The target is a ferritin-like domain-containing protein from Puniceicoccales, and the sequence used here may be just one domain of it. The binding site lies on a helical surface where exposed nonpolar side chains sit among charged ones.

Target sequence: MKHTFKELYLAQLQDLYSAETQLIDALPKLAWRARDEDLKKSFGEHLEETKEHVARLEKIFEGHSGAKPGGHDCEAMKGLLREGEEALQEEGKDVDGKSGIMDAHLIASAYRVEHYEIAAYKIAISMARALDEKADANLLSDTLKDEKEAANLLEKMVDGTVFTSGLHEEIANG

The starting design is a 66-residue minibinder: QRRSSPYSIEEIADMIEVYFEFNGGDPKYERLGRRALEEDARPWLRRNGASDEDFDEALDLYYRRQ

Predicted complex (target, then binder):
């Protein structure tokens, strides 16, 4: 169906547009289910970042006559969010909401989401550079930086720092 | 056939509160008013399994909690 490298590139951006809009829809619910206050805050902050990611994609499409950001459903993001949703339904039925298991599931799902996006944006940036779309590559690189920072924040929460214990150790010992 | 909500009225009200906290600061609601924010939350809650009737009841509960 894609006949040129540029058409393949734009299809990758349409996939990311779908992925980001799906994530915007999911983040308030993830924040609602989170119990750790730092985790809850991180989902809210990432929601604002994700709205910016969508805006950057829209700006890129304004520079590509005859292309639009919508019209594609990212099946990978749909699957990641559905698996997270199913795990949340299972844990939400437990009386144990006290153990932090919910937060462990939320982080596992969010971390996979972030790395899916990191992988997809890295490829999109490589394609933009090969097409000499320098402005596109710069906008996409700003988003990649945000996604890497989001993934790193989740890692710090679970593994801890020099001065704090991580959530995984606390949940495993609680 | 009516779809049952997976969430109680109390839980739907909690979700409404979260939606308002995350989205209610958008400058467009200064012009469009609070009702526009409520009506933007409705399809979001519907996608999460809340009937319009349960949404209306939960929205009333949300305001009573204030």
């Amino acid at each position: 169906m894609k006949h040129t490298f540029k058409e393949l590139y734009l299809a990758q951006l349409q996939d990311l547009y779908s992925a980001e809009t799906q994530l915007i829809d999911a983040l308030p619910k993830l924040a609602w289910r989170a119990r750790d206050e730092d985790l809850k805050k991180s989902f809210g902050e990432h929601l604002e970042e994700t709205k910016e990611h969508v805006a950057r994609l829209e700006k890129i499409f304004e520079g590509h006559s005859g292309a639009k950001p919508g019209g594609h459903d990212c099946e990978a993001m749909k699957g990641l969010l559905r698996e997270g949703e199913e795990a949340l339904q299972e844990e939400g039925k437990d009386v144990d909401g006290k153990s932090g298991i919910m937060d462990a599931h939320l982080i596992a799902s969010a971390y996979r989401v972030e790395h899916y996006e990191i992988a997809a944006y890295k490829i999109a940036i490589s394609m933009a550079r090969a097409l000499d779309e320098k402005a596109d590559a710069n906008l996409l690189s700003d988003t990649l930086k945000d996604e890497k920072e989001a993934a790193n924040l989740l890692e710090k929460m679970v593994d801890g720092t020099v001065f704090t214990s991580g959530l995984h150790e606390e949940i495993a010992n609680g | 056939q009516r779809r049952s909500s997976p969430y109680s009225i109390e839980e739907i009200a909690d979700m409404i509160e979260v939606y308002f906290e995350f989205n209610g600061g958008d400058p467009k609601y200064e012009r469009l008013g609070r009702r526009a924010l409520e009506e933007d939350a409705r399809p979001w809650l519907r996608r999460n399994g809340a009937s319009d009737e349960d949404f209306d009841e939960a929205l009333d509960l949300y305001y009573r909690r204030q």

The structures and outcomes are all computed rather than measured, so read every effect on binding as a prediction.

At the outset, the binder's first helix lays Glu11, Asp14, Met15 and Val18 against the target's Trp32, with Val18 also reaching Pro28. Further along that helix, Phe22 rests on the target's Pro28, Ala31, Gly44 and Leu47, and Asn23 hydrogen bonds to its Lys51. From the binder's third helix, Trp44 covers the target's Pro28 and Lys29 and hydrogen bonds to the backbone of Asp25, Arg47 forms a salt bridge with Asp25, and Asn48 hydrogen bonds to Lys29. The binder's Tyr7, in a loop, lies against Lys29 and Trp32 and hydrogen bonds to Lys29 and Gln89. This design is the current lead, and every mutation is made in the binder.

Changing glutamate 11 to leucine is predicted to be damaging. The glutamate lies against the target's Trp32, and leucine might seem a natural partner for an indole ring, but the mutant cannot be placed on the target with confidence. Glutamate can offer its methylene groups to a ring while keeping its charged tip in water, which may suit this position better than a wholly nonpolar side chain.

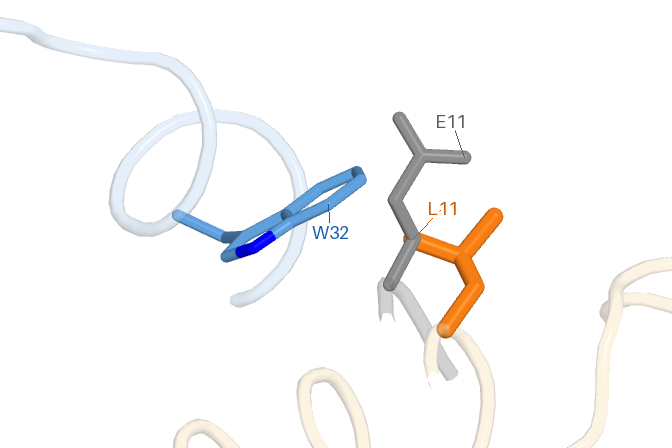
Glutamate 11 to leucine beside the target's Trp32, with the old side chain in gray, the new one in orange and target residues in blue. These views use one predicted model apiece and draw its polar contacts as dashes; the text counts only contacts that most of the models share.

The next design combines glutamate 11 to phenylalanine with aspartate 14 to arginine, and predicted affinity is lower. Both acids touch the target's Trp32 in the current lead. Aromatic stacking and a cation–π interaction are possible in principle, yet no dependable binding arrangement emerges. The pair adds bulk and positive net charge near the target's Lys29 and Arg33, which could be unfavorable, though I cannot separate the two effects.

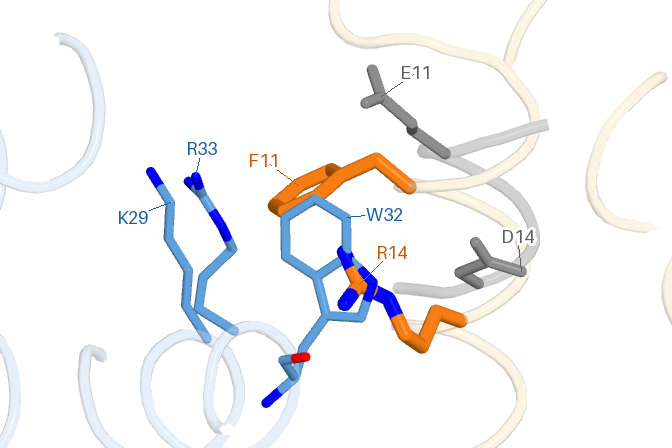
Glutamate 11 to phenylalanine and aspartate 14 to arginine, laid onto the earlier design's pose, with the target's Lys29, Trp32 and Arg33.

Tyrosine 7 to asparagine, together with arginine 47 to proline, is predicted to be damaging. Asparagine is much shorter than the tyrosine that reaches the target's Lys29, Trp32 and Gln89. Proline cannot form the salt bridge to the target's Asp25 and may also distort the third helix. The model leaves the binder's position uncertain, and either mutation could be responsible.

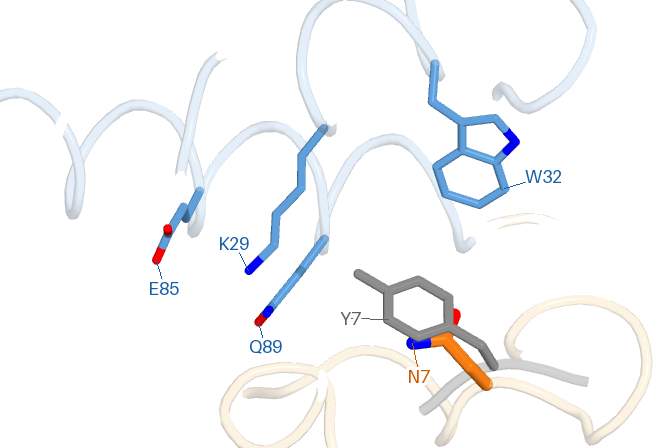
Tyrosine 7 to asparagine, with the target's Lys29, Trp32, Glu85 and Gln89.

With valine 18 to threonine and alanine 50 to valine, predicted affinity is higher. Where the valine sits on the target's Pro28 and Trp32, the threonine sits on Ala31 and Trp32. Meanwhile the binder's Tyr19 comes onto Pro28, Phe22 leaves it, and Asp14 slips away from Trp32. Threonine keeps valine's branched shape but swaps a methyl for a hydroxyl, so the first helix may be settling a little differently. Position 50 is in a loop and has no consistent target contact before or after. Neither mutation can take sole credit, and both pass into the current lead.

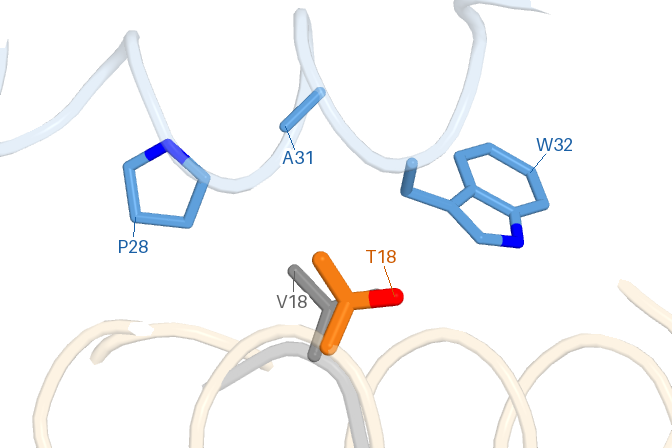
Valine 18 to threonine, with the target's Pro28, Ala31 and Trp32.

Mutating proline 43 to alanine is predicted to be advantageous. Neither residue makes a lasting contact with the target, so the interface offers no direct explanation. Position 43 lies in the third helix, immediately before the binder's Trp44, and alanine restores the backbone amide hydrogen that proline lacks. My inference is that a more regular helix presents Trp44, Arg47 and Asn48 better. The current lead now carries Ala43 as well.

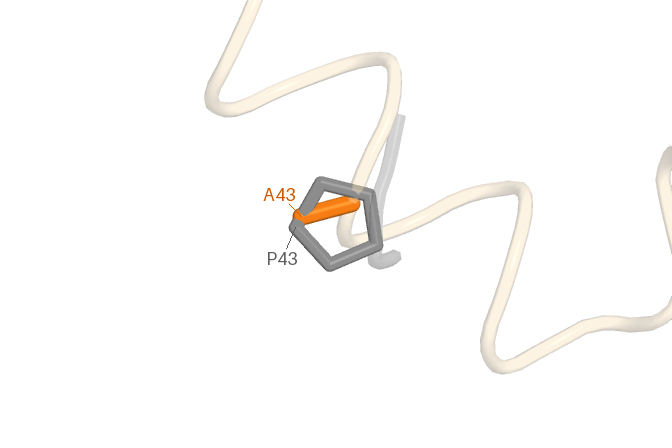
Proline 43 to alanine, with no target residue close enough to be drawn.

Predicted affinity is lower when tyrosine 7 is changed to glutamine. In the current lead, the tyrosine hydrogen bonds to the target's Lys29 and leans on Trp32, whereas glutamine only grazes them. An amide can make hydrogen bonds, but it probably cannot replace a rigid ring that both supplies packing surface and holds a hydroxyl in position.

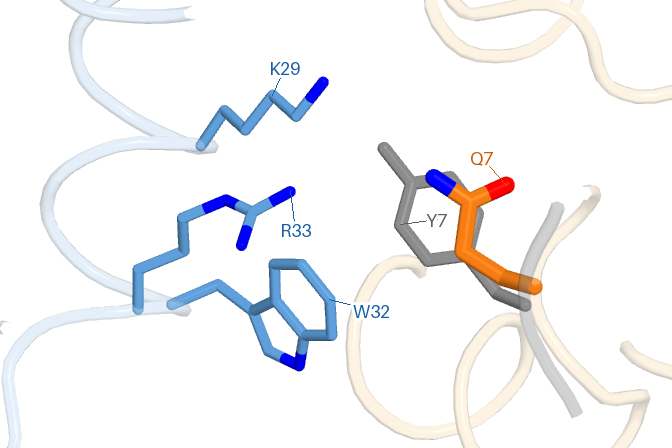
Tyrosine 7 to glutamine, with the target's Lys29, Trp32 and Arg33.

Arginine 47 to tyrosine is predicted to be severely damaging. The arginine pairs with the target's Asp25, and with tyrosine in its place the complex has no reliable geometry. A neutral phenol is a poor substitute for a flexible, positively charged partner to a carboxylate. Since nothing else changes, the loss belongs to this position.

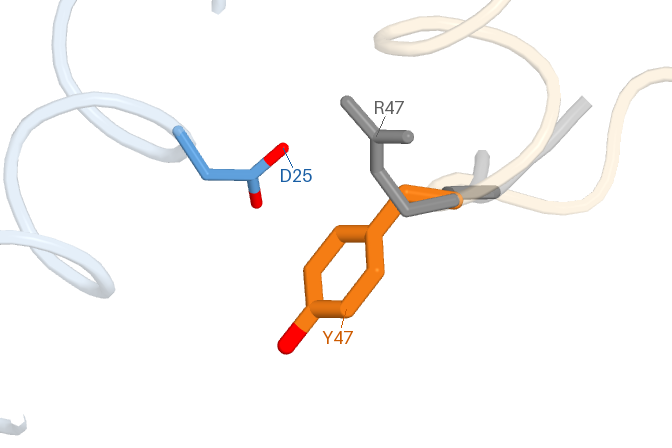
Arginine 47 to tyrosine, with the target's Asp25.

For glutamate 11 to isoleucine plus asparagine 23 to alanine, predicted affinity is much lower. Isoleucine still packs against the target's Trp32, as glutamate does. Alanine, however, gives up the hydrogen bond to the target's Lys51 and merely brushes its Leu47 and Glu48. The binder's Asp26 also ends up near the target's Glu48, bringing like charges together. The lost bond and the repulsion are plausible causes, but leucine alone at position 11 already fares poorly, so isoleucine may share the blame.

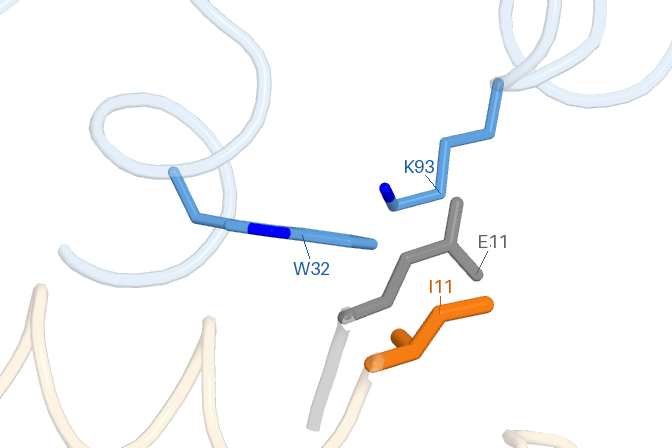
Glutamate 11 to isoleucine, with the target's Trp32 and Lys93.

A design carrying tyrosine 19 to phenylalanine and arginine 47 to glutamate is predicted to be highly damaging. Phenylalanine keeps the ring that rests on the target's Pro28 and loses only the hydroxyl, while glutamate puts a negative charge where arginine meets the target's Asp25. No trustworthy placement is found. The charge reversal is the likelier culprit, although the effect of Phe19 alone is unknown.

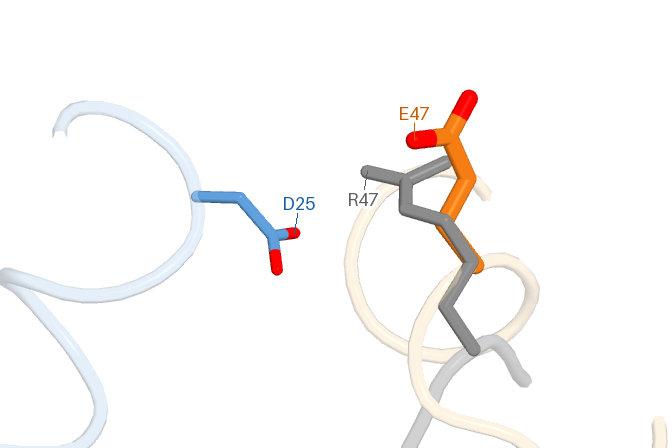
Arginine 47 to glutamate, with the target's Asp25.

Replacing aspartate 14 with methionine gives a lower predicted affinity. The aspartate hardly reaches the target's Trp32, and methionine does pack against it. The binder's Phe22 also picks up the target's Pro28 and Phe43, and its Asn48 settles against Lys29. In exchange, the binder's Tyr7 loses its hydrogen bond to Lys29 and Tyr19 comes off Pro28. The longer side chain seems to shift the interface at a net cost, a reminder that added packing is not necessarily a gain.

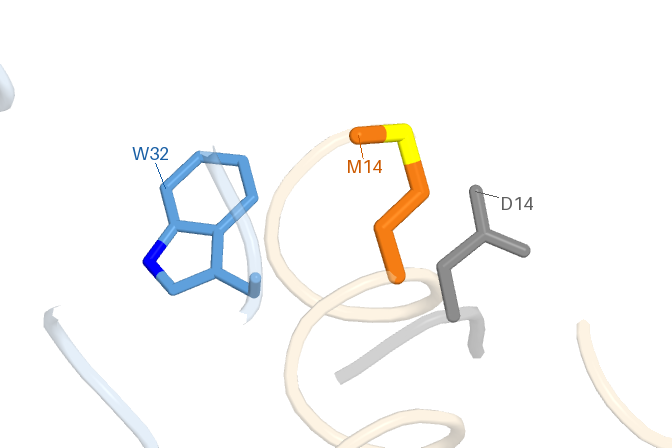
Aspartate 14 to methionine, with the target's Trp32.

Asparagine 23 to phenylalanine and asparagine 48 to tyrosine are together predicted to be very damaging. In the current lead, these amides hydrogen bond to the target's Lys51 and Lys29, respectively. Phenylalanine has no side-chain acceptor, and tyrosine holds its hydroxyl much farther out than the amide it replaces. Lost hydrogen bonds or added bulk could be at fault, but the modeled arrangement is too uncertain to say.

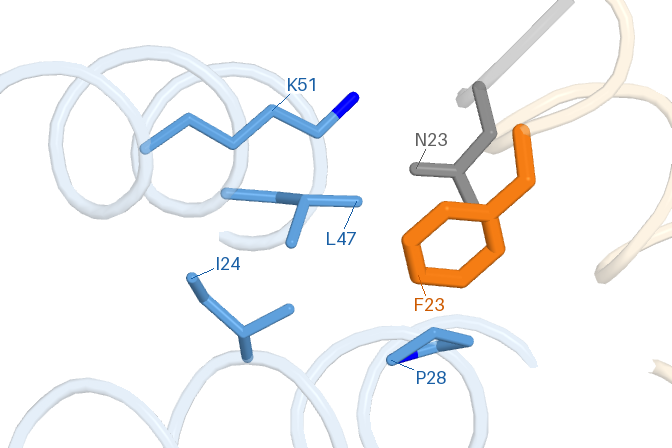
Asparagine 23 to phenylalanine, with the target's Ile24, Pro28, Leu47 and Lys51.

When tyrosine 7 to tryptophan is paired with arginine 47 to serine, predicted affinity is far lower. Tryptophan remains aromatic but lacks the hydroxyl that can accept a hydrogen bond from the target's Lys29. Serine is short and uncharged, so it cannot maintain the salt bridge to the target's Asp25. This design also fails to dock convincingly, and the cost cannot be divided between its mutations.

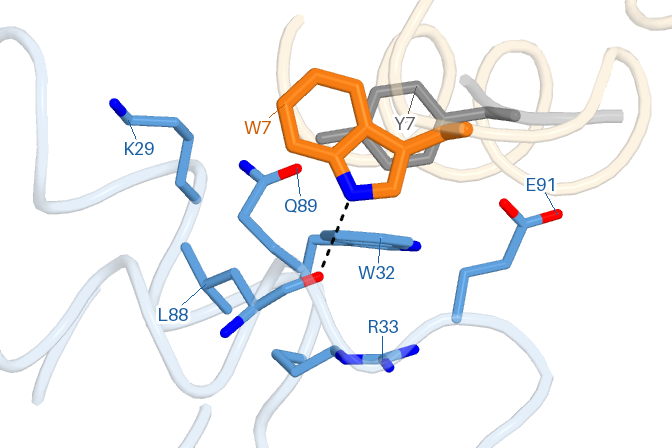
Tyrosine 7 to tryptophan, with nearby target residues including Lys29, Trp32, Arg33 and Gln89.

On its own, arginine 47 to asparagine is predicted to be damaging. The salt bridge with the target's Asp25 disappears, and asparagine finds no regular partner in its place. Polarity alone appears insufficient here. Taken with the proline, tyrosine, glutamate and serine designs, this suggests that the position needs arginine's reach and positive charge.

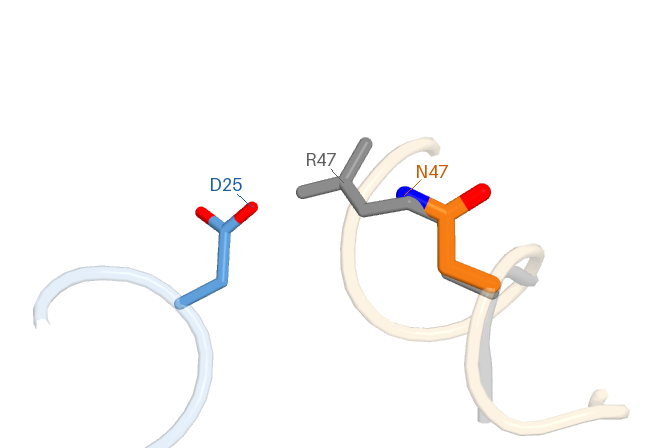
Arginine 47 to asparagine, with the target's Asp25.

Introducing both glutamate 11 to tryptophan and aspartate 14 to tryptophan leaves predicted affinity sharply lower. Glu11 lies on the target's Trp32 and Asp14 only skims it, and with indoles at both positions the binder has no well-defined place on the target. Crowding or the loss of negative charge could account for this. Either would be consistent with the earlier designs that put larger or less polar side chains here.

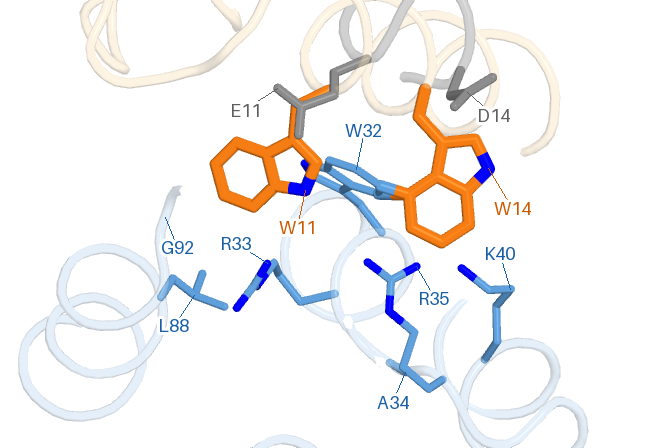
Glutamate 11 to tryptophan and aspartate 14 to tryptophan, with nearby target residues including Trp32, Arg33, Arg35 and Lys40.

The mutation of phenylalanine 22 to leucine is predicted to be strongly advantageous. In the current lead, the phenyl ring lies over the target's Ala31 and Gly44, whereas leucine packs against its Pro28 and Leu47. The position stays hydrophobic, so the gain probably comes from shape, with a compact, branched side chain nestling between the proline and leucine better than a broad, flat ring. This design becomes the current lead.

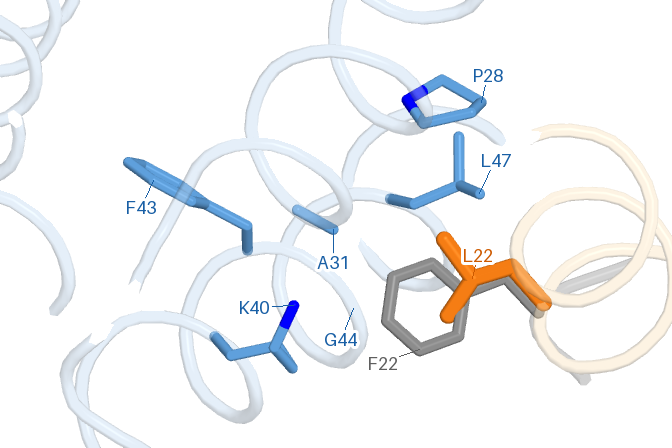
Phenylalanine 22 to leucine, with nearby target residues including Pro28, Ala31, Gly44 and Leu47.

Methionine 15 to phenylalanine, made along with tryptophan 44 to tyrosine, gives a much lower predicted affinity. Phe15 keeps methionine's contact with the target's Trp32 and adds Pro28. Tyr44 retains the hydrogen bond to the backbone of the target's Asp25 and still covers Asp25 and Pro28, but it trades packing against Lys29 for a hydrogen bond. Elsewhere on the binder, Tyr7 loses its bond to Lys29, Glu11 leaves Trp32, and Tyr19 leaves Pro28. The new rings appear to be accommodated at their neighbors' expense, though I cannot tell which does more harm.

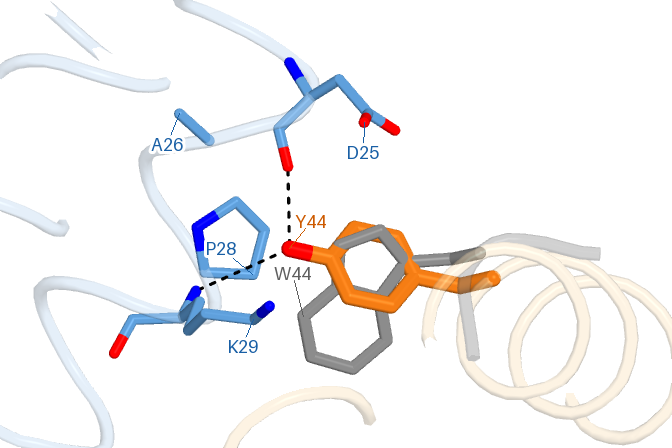
Tryptophan 44 to tyrosine, with the target's Asp25, Ala26, Pro28 and Lys29.

The best design overall carries valine 18 to threonine, phenylalanine 22 to leucine, proline 43 to alanine and alanine 50 to valine. Its interface is modeled with confidence, and its predicted affinity is far higher than that of the starting design.

Its sequence is: QRRSSPYSIEEIADMIETYFELNGGDPKYERLGRRALEEDARAWLRRNGVSDEDFDEALDLYYRRQ

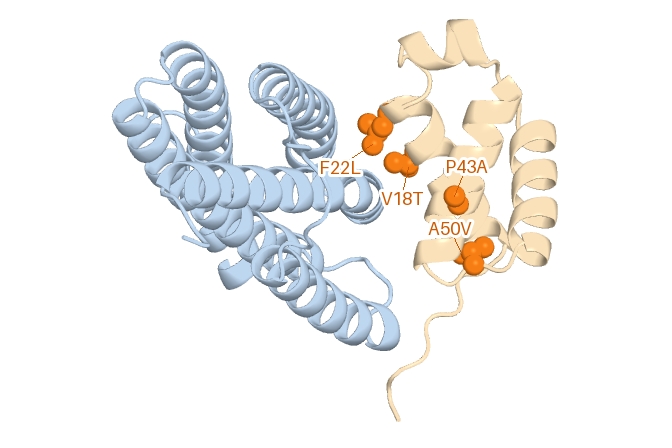
The whole final complex, with the target in pale blue, the binder in pale orange and the side chains that differ from the start as orange spheres.

For this target, the predictions favor closely fitted packing over Pro28, Ala31, Trp32 and Leu47, bordered by specific polar contacts. On the binder, that means a compact aliphatic residue at position 22, with leucine well ahead of phenylalanine, supported by Met15, Thr18, Tyr19 and Trp44, although those four are never varied alone. Around them, the models favor arginine at 47 for the target's Asp25 and tyrosine at 7 for its Lys29 and Trp32, and they support keeping the small amides at 23 and 48 for Lys51 and Lys29. Behind the interface, alanine is preferred to proline at helical position 43.

The predictions argue against removing or reversing the binder's charge at 47, giving up its hydrogen bonds to the target's lysines, or replacing its acids at 11 and 14 with hydrophobic or bulky residues. The target's Trp32 looks like an invitation to add nonpolar surface, but every design that does so at those positions has lower predicted affinity.